Tuning a minibinder against a glutaredoxin domain-containing protein

The target is a glutaredoxin domain-containing protein from an Actinomycetes bacterium, or possibly one domain of it.

Target sequence: MNNNYYIDSIILENCPYSIKAENLLKKHNIPINIITVDHDNKHKYKTSQINSFPQLYLKNKLKKDSLLLGGYDDLNYVFTKFKNKQITNKNITQFMNKYKWAKKPTLRLIQLINNNIYE

Starting minibinder: SLSLQEQLNQTSLMLMIHQDELEELEAQEAAEEQGKVPPKMSKAARKALAAALERKIARHQRRQRELQRRIAQ

Every structure and binding effect here is a computed estimate that only experiment could confirm.

How would binding shift if the binder took on I17H/D20E/E24A? In the starting design, I17 rests against the target's Q111, D20 lies on its L107, and E24 forms a salt bridge with its K104. Binding would likely weaken a great deal. The variant has no reliable modelled position on the target. Alanine cannot pair with a lysine, which may matter, but any of the mutations could contribute.

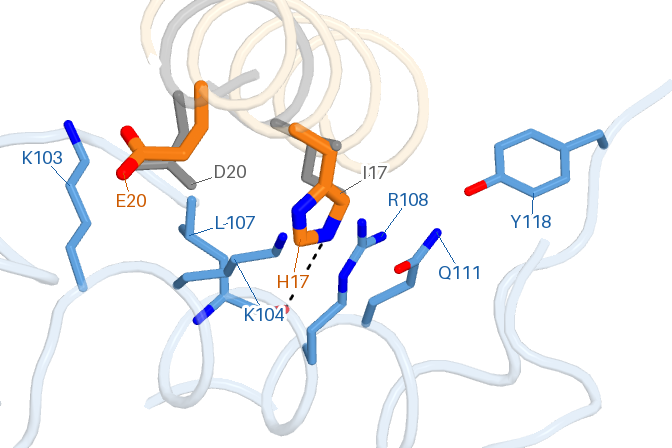
I17H and D20E near target K104, L107 and Q111, with old side chains in gray, new ones in orange and target residues in blue. In every panel, a dashed line is a polar contact in that particular model; a bond that most other predictions lack is treated as absent in the text.

Tighter or looser binding after M16D/I17S/E21W? Besides I17's contact with Q111, the binder's M16 nestles among target I87, T88, N89 and I92, while E21 pairs with target R108 and hydrogen bonds to Y118. The prediction is much looser, with no clear docking arrangement. Putting a charge beside the target's isoleucines while removing a salt bridge is plausibly costly.

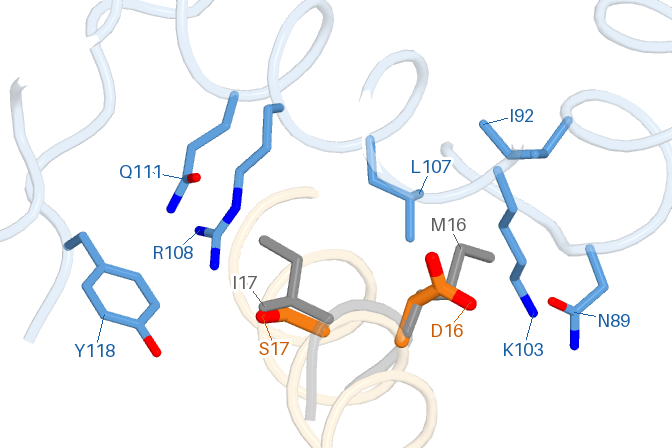
M16D and I17S, laid onto the parent's pose, near target I92, L107 and Q111.

Does M16F/I17R/E24M retain less affinity than the parent sequence, still the starting design? These mutations replace the side chains that meet the target's I87 patch, Q111 and K104, respectively. Yes, it is predicted to retain far less, and its placement is uncertain. Adding an arginine and removing an acid may suit this lysine- and arginine-bearing surface poorly.

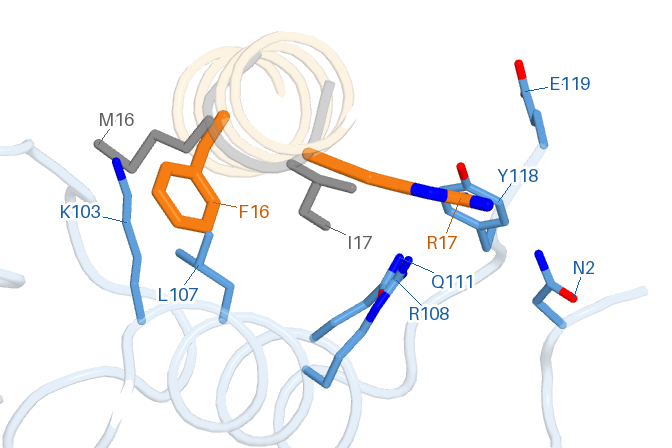
M16F and I17R, laid onto the parent's pose, near target L107, R108 and Q111.

Is it true that L13K/M14L/E21Q would impair recognition? The binder's L13 touches target I110 and Q111, M14 leans on Y118, and E21 bridges to R108. True: predicted recognition suffers badly, and no convincing complex emerges. Lysine brings a charge to a largely nonpolar contact and glutamine cannot form a salt bridge, so either may be involved.

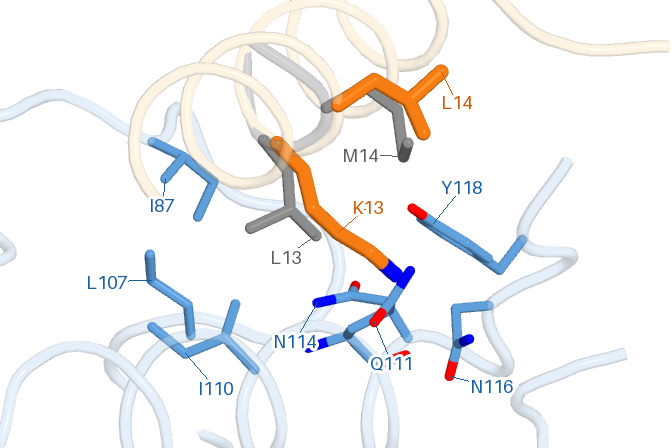
L13K and M14L, laid onto the parent's pose, near target I110, Q111 and Y118.

What happens to binding with I17W/H18I/E24Y? Binder residues I17, H18 and E24 start out against target Q111, Y118 and K104, respectively. Binding likely goes down. Without a dependable structure the cause stays open, though the acid facing K104 is again missing.

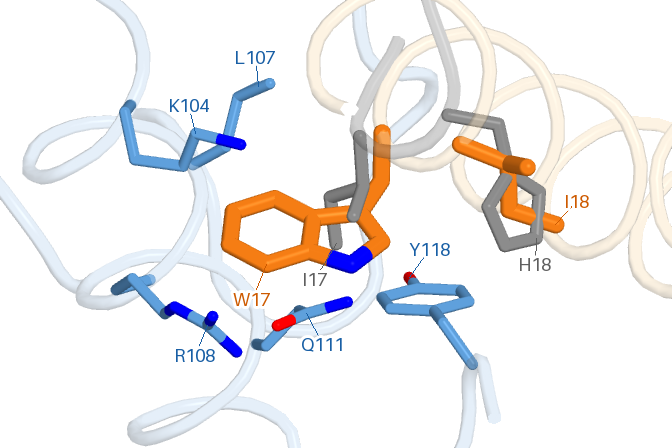
I17W and H18I near target L107, Q111 and Y118.

How does I17P/E23P affect the favorability of binding? Both sit in the binder's first helix, I17 on target Q111 and E23 just grazing K103. Computed favorability goes down, and the docking becomes uncertain. Proline lacks the backbone hydrogen that a helix relies on, so these mutations probably distort the binding surface.

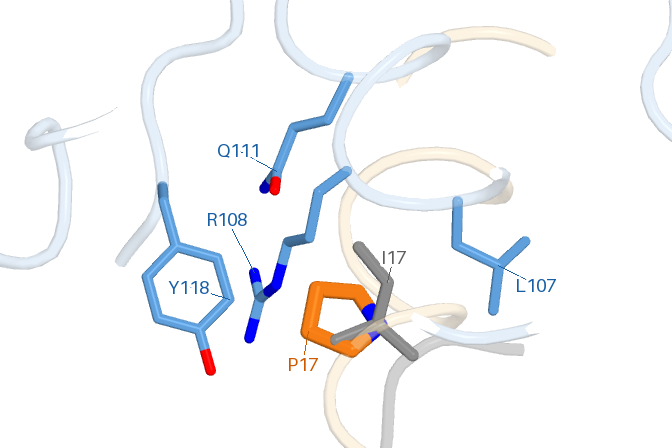
I17P, laid onto the parent's pose, near target L107 and Q111.

How would binding shift with M16S/E21I? The binder's M16 occupies the patch around target I87 and I92, and E21 reaches R108 and Y118. It would likely weaken sharply, leaving no trustworthy pose. A polar group at 16 and a nonpolar one at 21 may each be mismatched to their surroundings.

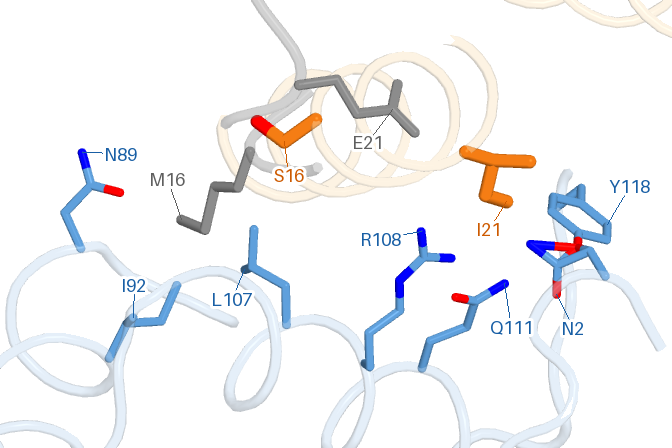
M16S and E21I near target I92, R108 and Y118.

Tighter or looser after L13F/M16L? The binder's L13 meets target I110 and Q111, and M16 sits a helical turn away beside I87. Looser, by prediction, with no well-defined complex. Both positions stay hydrophobic, which suggests that shape matters here as well as greasiness.

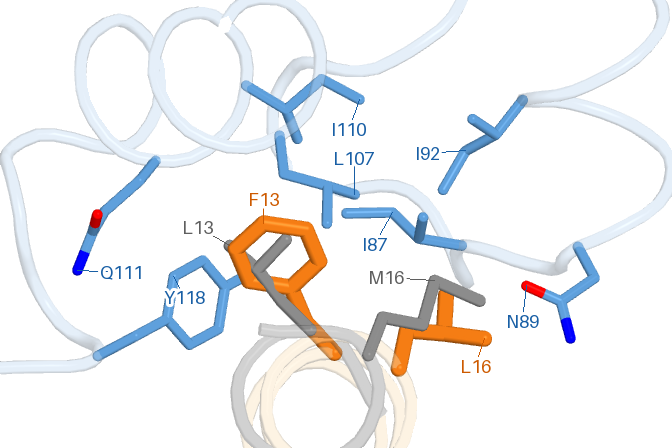
L13F and M16L near target I87, I92 and I110.

Does M16R/E23Y retain less affinity than the parent sequence? The binder's M16 contacts target I87 through N89 and I92, while E23 only brushes K103. Yes, predicted affinity is far lower, and the binder finds no clear seat. A long, charged arginine may fit poorly beside the isoleucines, though the tyrosine's part is unknown.

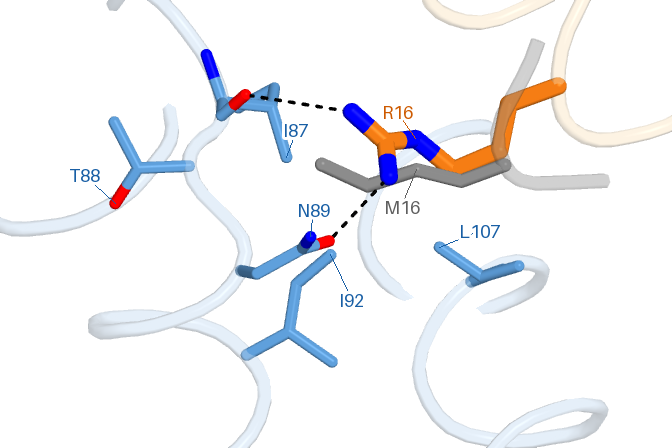
M16R near target I87, N89 and I92.

Is it true that L13I/I17Y/D20E would impair recognition? Along one face of the binder's helix, L13 touches target I110 and Q111, I17 touches Q111, and D20 touches L107. Not true: predicted recognition improves greatly, and this becomes the parent sequence.

The new I13 keeps leucine's partners and adds target I87 and L107. Y17 lies along K104, L107 and R108 and hydrogen bonds to R108, while E20 meets K103 and K104. Elsewhere, binder Q10 and M14 pick up target N116 and E119, but N9 no longer rests on K85 and E21 loses its bridge to R108. Tyrosine plausibly suits this spot because its ring can cover nonpolar surface while it also hydrogen bonds. Still, no mutation can be credited alone, and D20E also appeared in the first round's losing variant.

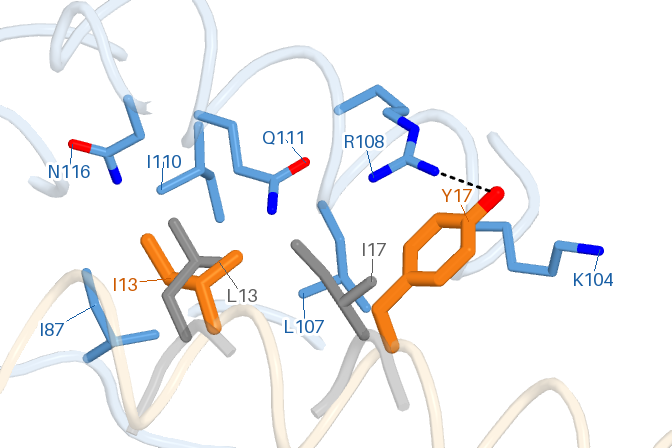
L13I and I17Y near target I87, K104, L107, R108 and Q111.

What happens to binding with S12V/E33A? Neither S12 nor E33 of the binder holds a lasting contact with the target. Binding likely goes up, and both mutations are carried forward. V12 now sits against target I87, while A33 remains out of contact. A nonpolar neighbor for that isoleucine is the more obvious explanation, although an indirect effect of E33A is possible.

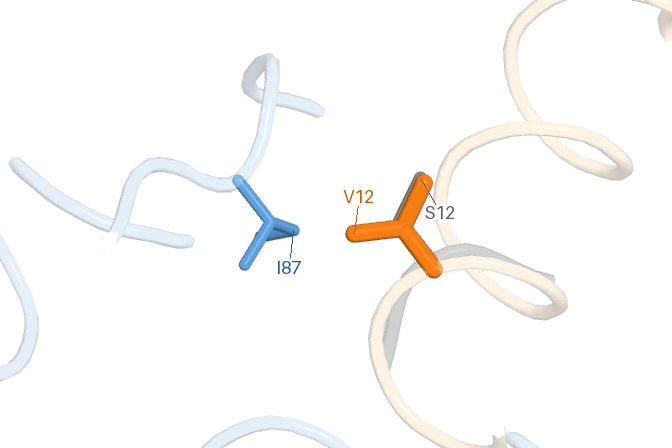
S12V beside target I87.

How does Y17M/E20Y affect the favorability of binding? The binder's Y17 covers target K104, L107 and R108 and hydrogen bonds to the arginine, while E20 lies against K103 and K104. Computed favorability drops steeply, so the parent sequence stands. Both replacements keep the same neighbors, but the bond to R108 disappears, as does one from binder Q10 to the backbone of target I117. Position 20 also loses its negative charge beside the lysines. Touching the same residues seems insufficient without the polar chemistry.

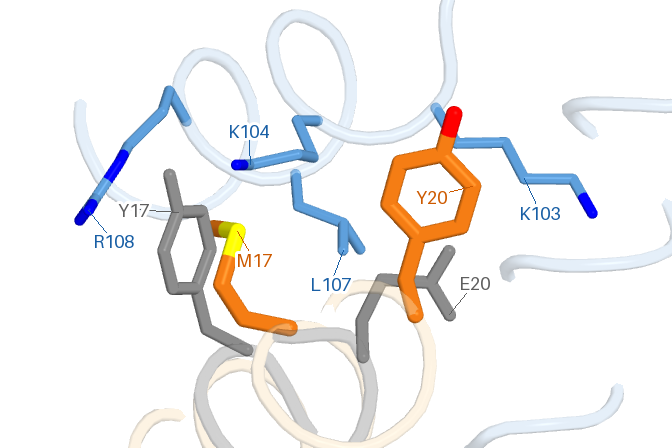
Y17M and E20Y near target K103, K104, L107 and R108.

How would binding shift with Q10H/M16A/E21D? In the parent sequence, Q10 touches target N116 and hydrogen bonds to the I117 backbone, M16 contacts I87, I92 and L107, and E21 only skims K104. It would probably strengthen, and the variant becomes the new parent sequence.

H10 rests on target Y118 and hydrogen bonds to the E119 backbone, A16 touches only L107, and D21 forms a salt bridge with K104. Binder L2, E6 and N9 also gain contacts with target I117 or Y118, while I13 lets go of L107. Alanine, small and favorable in helices, may let the helix settle differently, though its effect is not isolated. In this background, at least, methionine is dispensable at 16.

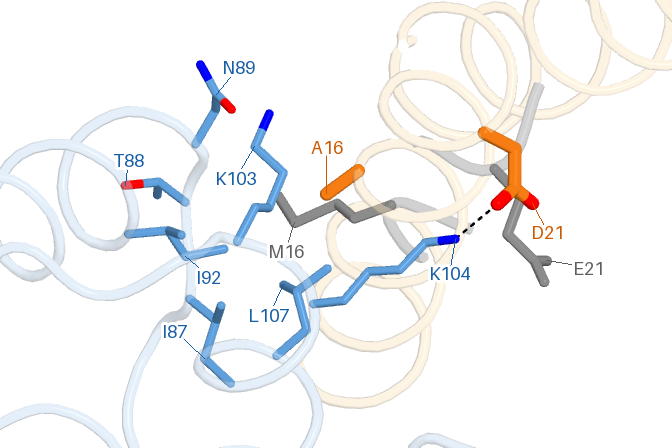
M16A and E21D near target I87, I92, K104 and L107.

Tighter or looser after N9H/I13W/E24D? The binder's N9 hydrogen bonds to target Y118 and the backbone of K85 and I87, I13 fits among I87, Q111 and Y118, and E24 pairs with K104. Much looser is the prediction, with no credible pose. Histidine may not reproduce asparagine's bonds, tryptophan may be too large, and aspartate may be too short.

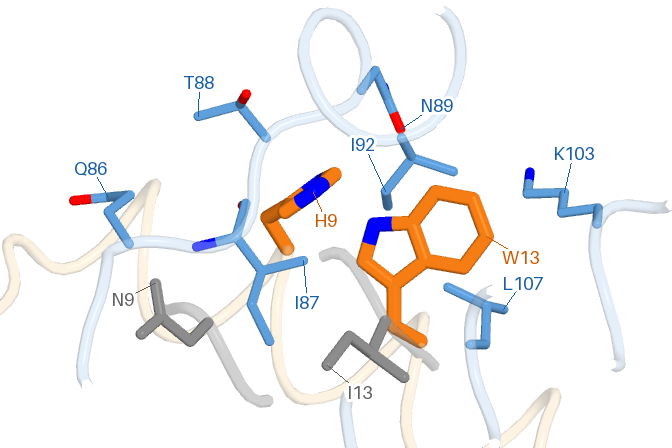
N9H and I13W near target Q86, I87 and L107.

Does L2M/Q5S/Y17L retain less affinity than the parent sequence? The binder's L2 touches target I117 and Q5 touches Q86, while Y17 spans K104, L107 and Q111 and hydrogen bonds to R108 and Q111. Yes, it is expected to retain less. M2 and S5 make no steady contact, and L17 lies on K104, L107 and R108 without hydrogen bonding. This echoes Y17M, but the contacts lost near the binder's N-terminus could matter too.

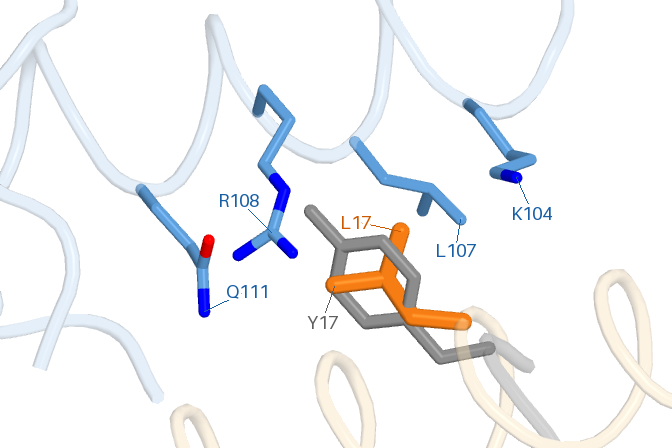
Y17L near target K104, L107, R108 and Q111.

Is it true that E6F/N9I/H10W would impair recognition? The binder's E6 rests on target I117 and Y118, N9 bonds to K85, I87 and Y118, and H10 meets Y118 and the E119 backbone. True: predicted recognition is severely impaired, and the pose becomes unreliable. The target's loops here offer backbone groups for hydrogen bonding, which these greasier side chains probably serve poorly.

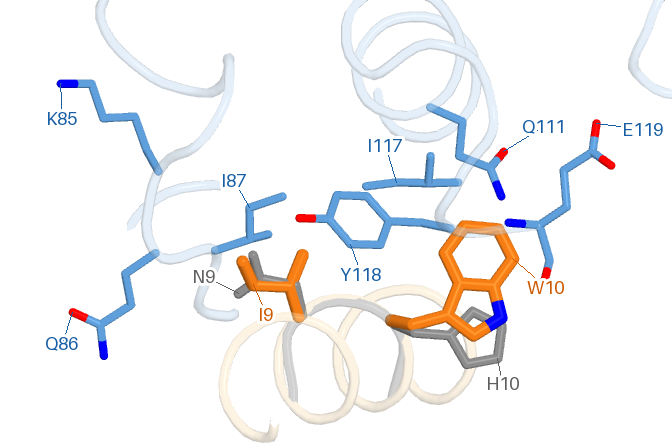
N9I and H10W, laid onto the parent's pose, near target K85, I87, Y118 and E119.

The best design overall carries Q10H/S12V/L13I/M16A/I17Y/D20E/E21D/E33A. It has a confidently modelled interface and is predicted to bind far better than the start.

Its sequence: SLSLQEQLNHTVIMLAYHQEDLEELEAQEAAEAQGKVPPKMSKAARKALAAALERKIARHQRRQRELQRRIAQ

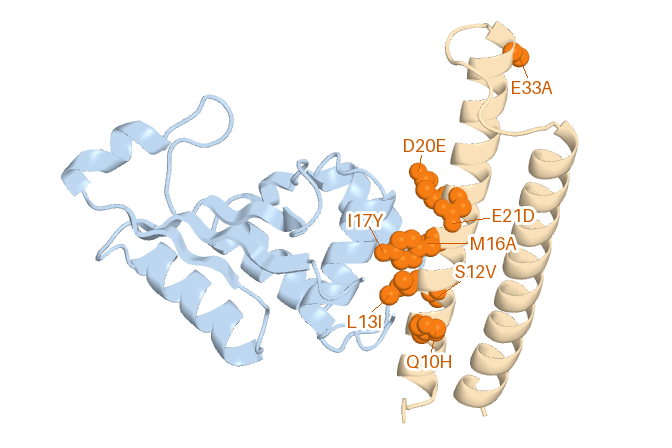
The whole final complex, with the target pale blue, the binder pale orange and side chains that differ from the start as orange spheres.

For this target, the predictions favor a single helical face whose chemistry changes along its length. At the N-terminal end, binder L2, Q5 and E6 rest on the target's loops, while N9 and H10 supply hydrogen bonds to loop backbone. In the middle, compact nonpolar residues do well: valine at 12 and isoleucine at 13 against target I87, and alanine at 16 against L107. Position 17 favors tyrosine, which both covers the target's helix and hydrogen bonds to R108 and Q111. Further along, the acids E20, D21 and E24 face the target's K103 and K104.

The predictions argue against prolines in this helix, charges or large rings at 13 and 16, greasy replacements at 9 and 10, and removing the acids. Because every round combines mutations, these preferences are firmer as a pattern than at any single position.